Designing a minibinder against a tautomerase cis-CaaD-like protein

This site, on a tautomerase cis-CaaD-like domain-containing protein from leotiomyceta, posed a problem of mixed chemistry. Prolines, phenylalanines and a methionine lay among arginines, histidines and other polar residues, much of it in loops. A binder had to cover the nonpolar surface while accommodating the charges around it. All structures and binding effects described here came from computation, not experiment.

The target sequence: MPDWRIYHPTGTFTDPEHKEKLAEAITSIYTRVGLPAFYVVVIFIEMPPGTLYRAGVSCHAEGVKPFVRLTFSHIARHFPPGESPMRTNFMNRVHDTLKPYLADKAYDWEVNGEELEREFVHINGLRIPPTGSEDEQRWFRDNEPSPWGPYLAA

The starting design, a 68-residue minibinder: RLKRKKLTVAEAREYVESAANFYANPKFRAFVKGLTPREIQGVYRFLWDNDPFDIDDDYIDAVRDYLR

A model of the two together, with the target as the first chain:
């Protein structure tokens, strides 16, 4: 759905409440446009020493600012192709959402996104309902998947 | 500020329908399906120049007023 992966060095995000608040904030980006909350997955990937490098330098080296690398993949919702104010404004919202948890903690950070084929997702074995459909609206209200359409698994 | 690109009718329709799909407002999605080629170009320009936080009834009314 929106699939977020947050690669962070050991020693960052040590307070579970900070992870919870960030995951909630990211989820809110999408629920405001009617995407069911359970579509939004945020995965924190703790990177031990020797597993994260930038500019050929360990992100765990003495005197180096912690560096957090974030990616998101959009499947259920896509932007118009090419550069646009819609894409720019979305990235500004991403910036505003992430800043308190990264820049304000004096971390260096980088985020990028990609779009993936809508046909290549199942949730509990179900295809996702059409955007804006009654079935999507029900999934939004219930915050869980349920059978829909004659060709989808029950 | 990005410079608005001139698009063919087909390209403008793809932009408008993709944006309508992303915001997922049922009224707006239905509205854009019924538009003429000239109207699609107008909606493309409006969306480009006035990208919304989300699409609600006030935004749809503003689009309609722009097309008049």
């Amino acid at each position: 759905m929106p699939d977020w992966r947050i690669y962070h060095p050991t020693g960052t995000f040590t307070d579970p409440e900070h992870k919870e608040k960030l995951a909630e904030a990211i989820t809110s980006i999408y629920t405001r446009v009617g995407l069911p909350a359970f579509y939004v997955v945020v995965i924190f990937i703790e990177m031990p020493p020797g597993t994260l490098y930038r500019a050929g330098v360990s992100c765990h080296a003495e005197g180096v600012k912690p560096f957090v690398r974030l990616t998101f993949s959009h499947i259920a919702r896509h932007f118009p192709p090419g550069e646009s104010p819609m894409r720019t404004n979305f990235m500004n919202r991403v910036h505003d959402t992430l800043k308190p948890y990264l820049a304000d903690k004096a971390y260096d950070w980088e985020v990028n996104g990609e779009e993936l084929e809508r046909e290549f997702v199942h949730i509990n074995g179900l295809r996702i309902p059409p955007t804006g459909s009654e079935d999507e609206q029900r999934w939004f209200r219930d915050n869980e998947p349920s059978p829909w359409g004659p060709y989808l698994a029950a | 500020r990005l410079k608005r690109k001139k698009l063919t009718v087909a390209e403008a329709r793809e932009y408008v329908e993709s944006a309508a799909n992303f915001y997922a407002n049922p009224k707006f999605r239905a509205f854009v399906k019924g538009l003429t080629p000239r109207e699609i170009q107008g909606v493309y320009r409006f969306l480009w120049d006035n990208d919304p936080f989300d699409i609600d009834d006030d935004y749809i009314d503003a689009v309609r007023d722009y097309l008049r």

Each mutant was made from the working design, meaning the best one up to that point, and was compared with it.

1. F22L/W48F made two of the binder's aromatic side chains smaller. F22, in helix 1, had lain against target R77, H78, F79, M86 and F90, with a backbone hydrogen bond to R77, while W48, in helix 3, had rested on target S84 and P85. Predicted binding was judged far worse than for the starting design. No reliable bound arrangement emerged. Lost nonpolar surface was a plausible cause, although the two mutations could not be separated.

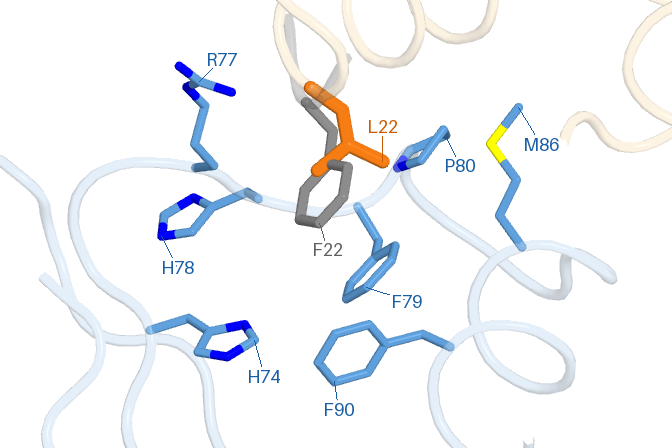
F22L is shown with target R77, H78, F79, M86 and F90, with the old side chain in gray, the new one in orange and target residues in blue. Dashes in these pictures mark polar contacts in a single prediction; the description keeps to bonds found in a majority of the models.

2. S18Y/F53D changed a helix 1 serine that had touched target P80 and a loop phenylalanine that had leaned on target R32 and R93. Carrying these mutations, the binder improved in predicted binding, and this became the working design. Y18 spread across target H78, F79, P80 and P81, and D53 formed a salt bridge with target R93, although binder E14 lost contact with P81. Aromatic rings stack well on prolines and a carboxylate complements arginine, so either mutation, or both, could have helped.

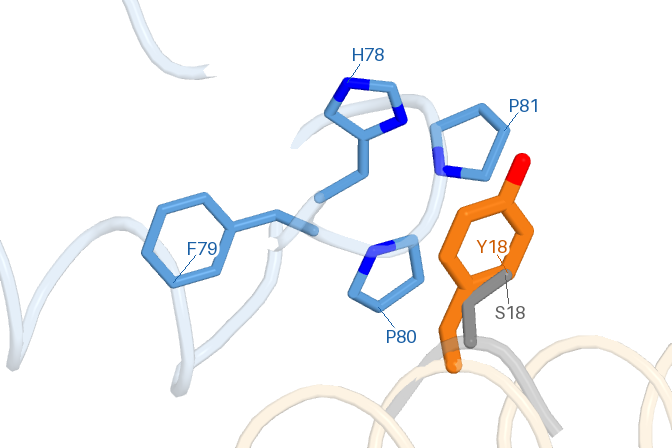
S18Y is shown with target H78, F79, P80 and P81.

3. D54S removed a charge from a binder loop residue that had only grazed target R32 and V33. The computed result was parity with the working design, and the mutation was not kept. S54 still brushed R32, and binder F22 picked up a contact with target V33. The aspartate apparently contributed little from this peripheral position.

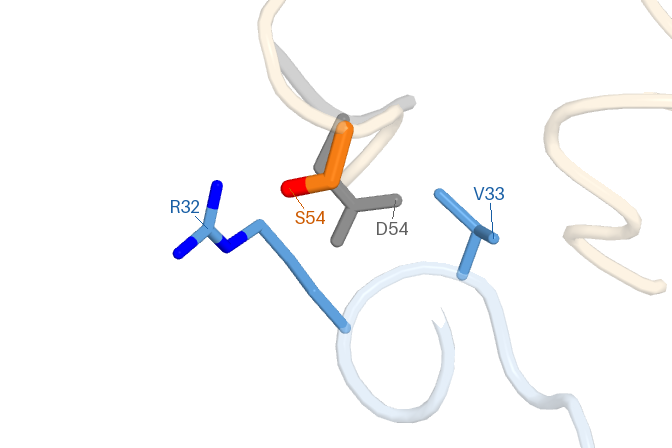
D54S is shown with target R32 and V33.

4. F22T put a small, branched, polar residue in place of the helix 1 ring, which in the working design met target R77, F79, M86 and F90. Predicted affinity was much lower. T22 hardly reached target V33 and R77, and the backbone hydrogen bond was gone. Binder Y23 also lost contact with target M86, and binder D51 packed less closely against target N89. Threonine was probably too short to fill the space, loosening the surrounding interface.

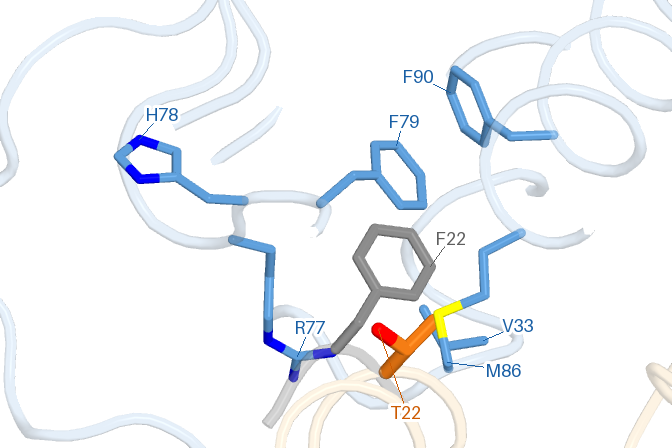
F22T is shown with target V33, R77, F79, M86 and F90.

5. Y15Q/F22L replaced two rings on helix 1. Y15 had covered target P80 and S84, and F22 had sat among target R77, F79, M86 and F90. Against the working design, modelled binding was judged far worse. The mutant could not be placed on the target with confidence. Both mutants containing L22 had now behaved this way, which cast suspicion on leucine, but each carried a second mutation.

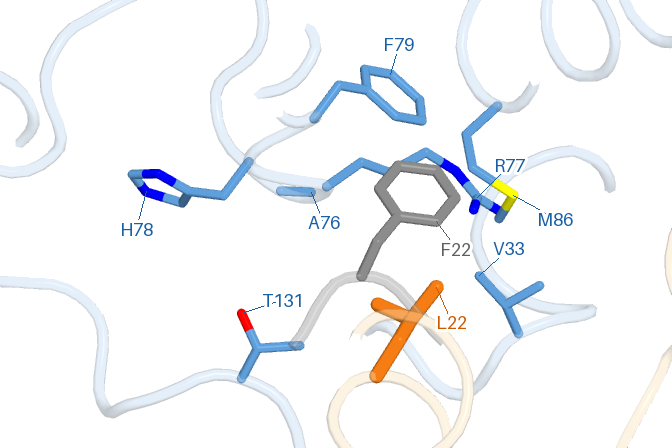
F22L is shown with target V33, R77, H78, F79 and M86.

6. F22H/D54E exchanged the ring beside target F79, M86 and F90 for an imidazole and lengthened the loop aspartate that skimmed target R32 and V33. The binder was severely impaired in predicted binding. H22 kept the backbone hydrogen bond to target R77 and still met F79 and M86, but no longer F90. E54 stayed marginal, and binder D51 drew back from target N89. The smaller, more polar ring seemed the likelier cause, since position 54 had tolerated serine.

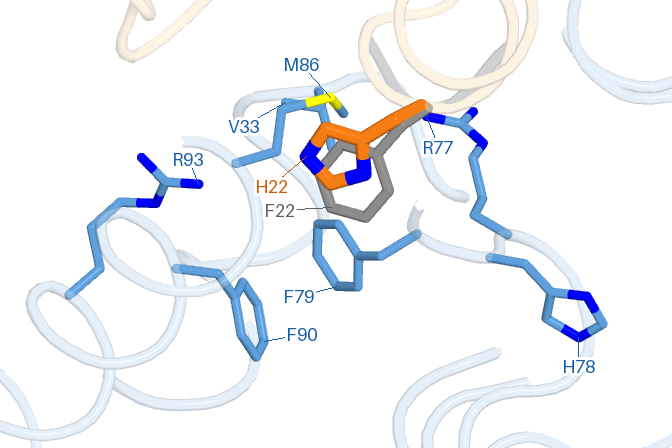
F22H is shown with target R77, F79, M86 and F90.

7. A24Q enlarged a binder loop alanine that had made only glancing contact with target V33, R77 and T131. The prediction was a large loss relative to the working design. Q24 settled against R77 and T131, and binder P52 gained a backbone hydrogen bond to target N89, but binder R29 lost its hydrogen bond to the T131 backbone. The longer side chain may have crowded that corner, and its added contacts evidently did not compensate.

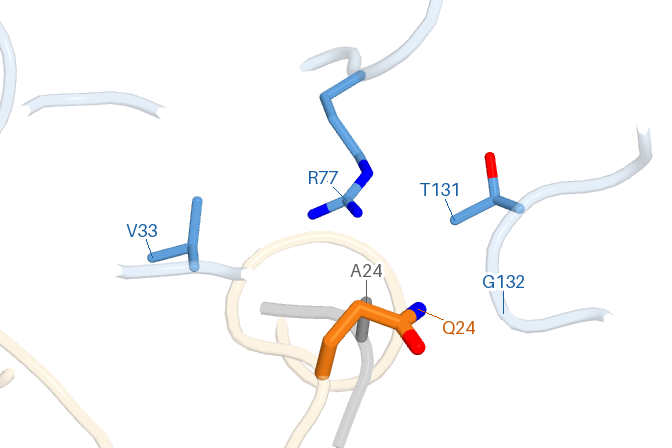
A24Q is shown with target V33, R77, T131 and G132.

8. Y23R/P52A altered a helix 1 tyrosine that had rested on target M86 and a loop proline at the edge of target R93. Affinity was predicted to be much lower. R23 only brushed target V33 and M86, and A52 only target N89. Binder F22 lost M86, and binder R29 lost its bond to target T131. A charged side chain was probably a poor partner for methionine, though removing the proline might also have loosened the loop.

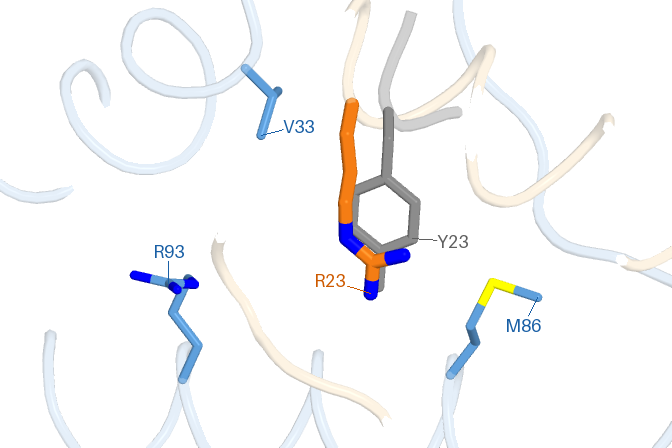
Y23R is shown with target V33, M86 and R93.

9. F22D/D51I put a charge where the ring had met target R77, F79, M86 and F90, and removed one from the binder loop, where D51 had touched target P85 and M86 and hydrogen-bonded to N89. Computed binding was judged far worse. No dependable pose was found. Burying a carboxylate among nonpolar groups is costly, and isoleucine cannot make a side-chain hydrogen bond, so either mutation could have been responsible.

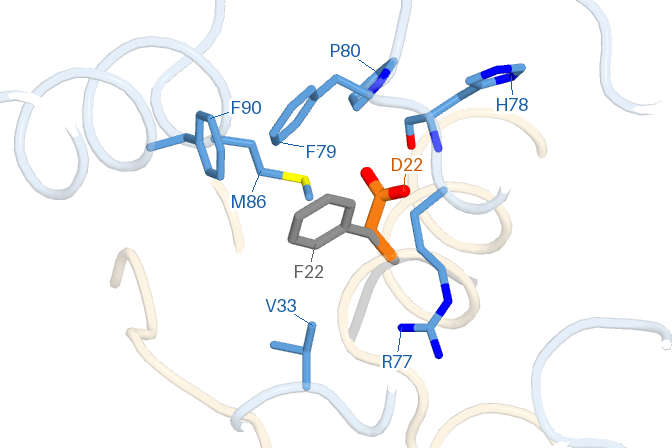
F22D, laid onto the working design's pose, is shown with target R77, F79, M86 and F90.

10. Y18W enlarged the helix 1 ring that lay across target H78, F79, P80 and P81. With this mutation, the binder was heavily impaired in predicted binding. The complex could not be modelled confidently, so there were no contacts to explain the loss. Since both serine and tyrosine had been accommodated here, the indole may simply have been too broad for this stretch of loop.

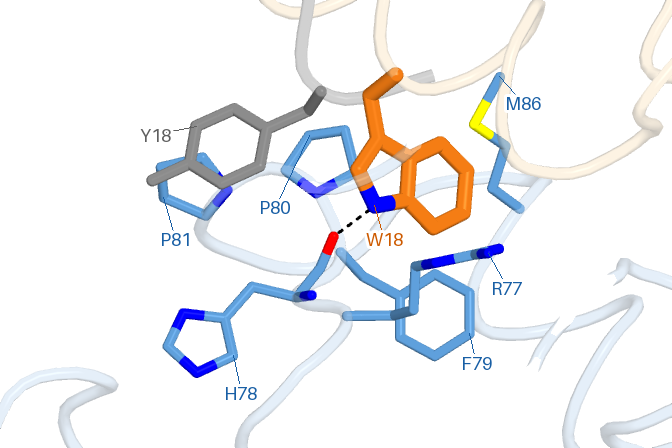
Y18W is shown with target H78, F79, P80 and P81.

11. F22H, this time alone, replaced the phenyl ring that contacted target R77, F79, M86 and F90. The modelled result was a large loss against the working design. H22 retained the backbone hydrogen bond to R77 and its contact with F79, but lost M86 and F90, and binder D51 again eased away from target N89. Histidine was thus sufficient for a loss like that of mutant 6, suggesting that the position needed nonpolar bulk as well as a flat ring.

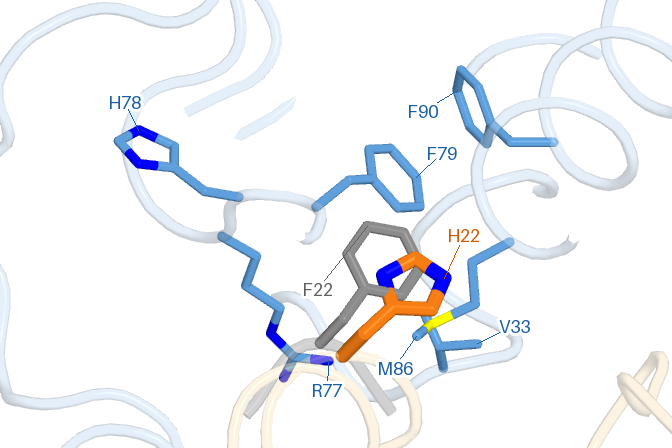
F22H is shown with target R77, F79, M86 and F90.

12. Y15N/P52N placed asparagines at the helix 1 tyrosine covering target P80 and S84 and at the loop proline that grazed target R93. Expected affinity was far lower. No convincing bound pose remained. Uncovering P80 offered one explanation and a more flexible binder loop another, and this mutant could not distinguish them.

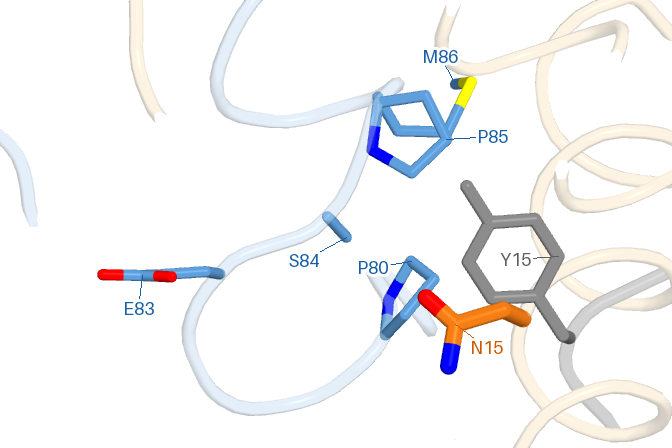
Y15N is shown with target P80, E83, S84, P85 and M86.

13. Y23A cut the helix 1 tyrosine that lay on target M86 down to a methyl group. Set against the working design, predicted binding was judged much worse. A23 made only slight contact with target V33. Binder N21 gained a backbone hydrogen bond to target R77, but binder F22 lost M86, as it had in mutant 8. Y23 therefore seemed both to cover the methionine and to help seat its neighbour there.

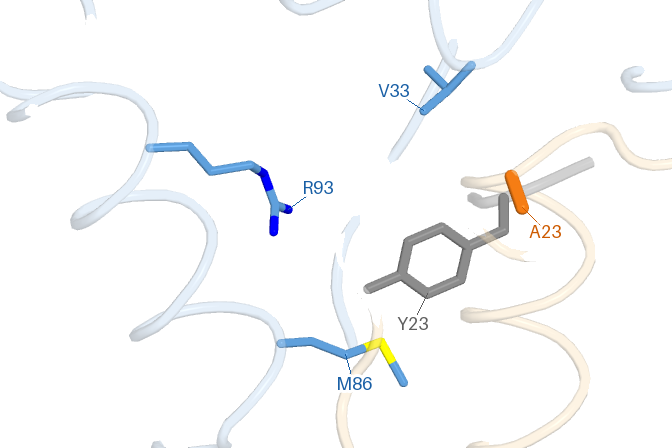
Y23A is shown with target V33, M86 and R93.

14. F22W put an indole in place of the phenyl ring among target R77, F79, M86 and F90. The binder improved in predicted binding, and this mutant became the working design. W22 preserved those contacts and the backbone hydrogen bond to R77 while also reaching target H74 and H78. The larger ring probably filled room that phenylalanine had left empty, consistent with the poor showing of every smaller or more polar replacement.

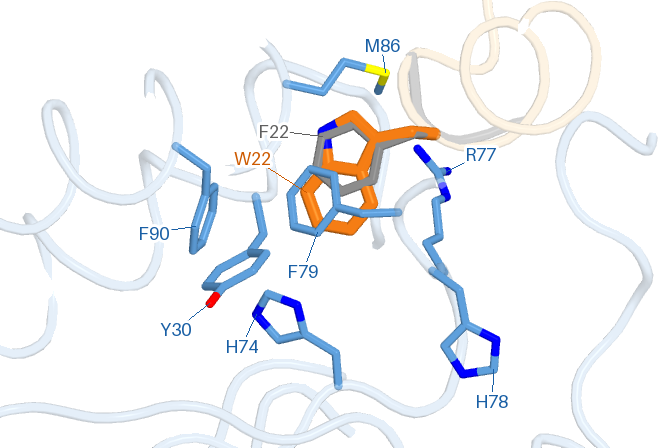
F22W is shown with target H74, R77, H78, F79, M86 and F90.

15. R29L/D51A replaced two charged binder residues. R29, in helix 2, had hydrogen-bonded to the backbone of target T131, and D51, in the loop, had hydrogen-bonded to target N89 while touching P85 and M86. The calculation gave a large loss in binding relative to the working design. L29 merely skimmed target T131 and G132. A51 kept P85 and made a backbone hydrogen bond to N89, but lost M86. The polar side chains probably anchored the edges of the interface, though their separate shares were unresolved.

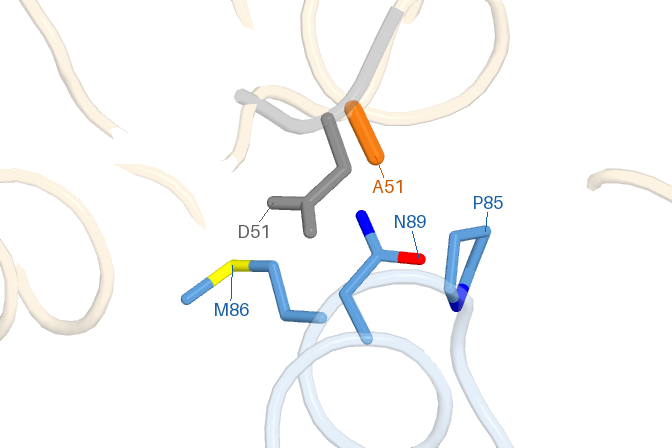
D51A is shown with target P85, M86 and N89.

16. V43A trimmed a helix 3 valine that had no persistent contact with the target. Predicted affinity was similar to that of the working design, and the mutation was not adopted. A43 likewise stayed clear of the target, which presumably explained the indifference.

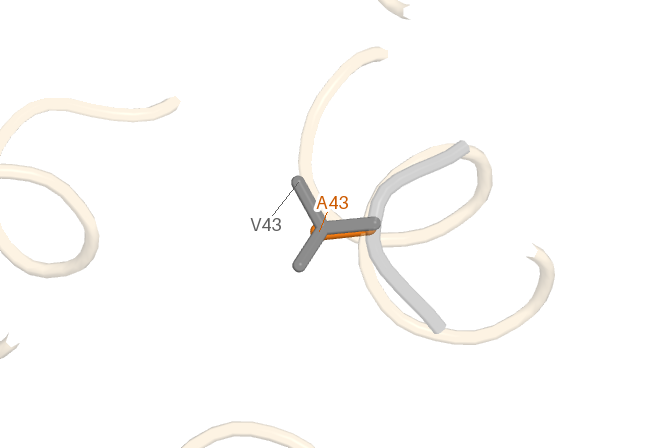
V43A is shown with no target residue close enough to be drawn.

The best design overall was mutant 14, which differed from the start by S18Y/F22W/F53D. It was predicted to bind far better than the starting design, with a confidently modelled interface.

Its sequence: RLKRKKLTVAEAREYVEYAANWYANPKFRAFVKGLTPREIQGVYRFLWDNDPDDIDDDYIDAVRDYLR

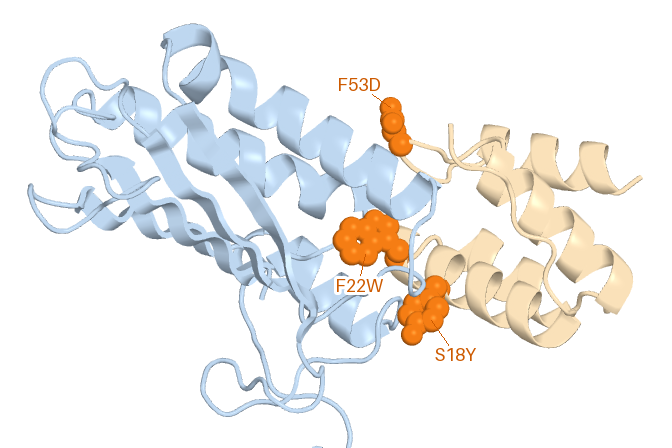
The final complex is shown with the target in pale blue, the binder in pale orange and the side chains that differ from the start as orange spheres.

The predictions favored an aromatic face on binder helix 1. Position 22 did best with tryptophan, filling the space lined by target H74, R77, H78, F79, M86 and F90, and tyrosine at 23 was preferred for covering target M86. Tyrosine at 18 suited the target loop from H78 to P81, though its benefit was never separated from that of D53. Binder Y15 and W48 covered the neighbouring surface around target P80, S84 and P85, but were only replaced in double mutants, so their importance was less certain.

Around this core, the favored design used polar partners: binder D53 for target R93, D51 for N89 and R29 for the T131 backbone. The evidence for these also came from double mutants. Binder positions 43 and 54 tolerated smaller residues without gain. The predictions argued against small or polar side chains at 22, loss of the ring at 23, tryptophan at 18, and enlarging the alanine at 24 to glutamine.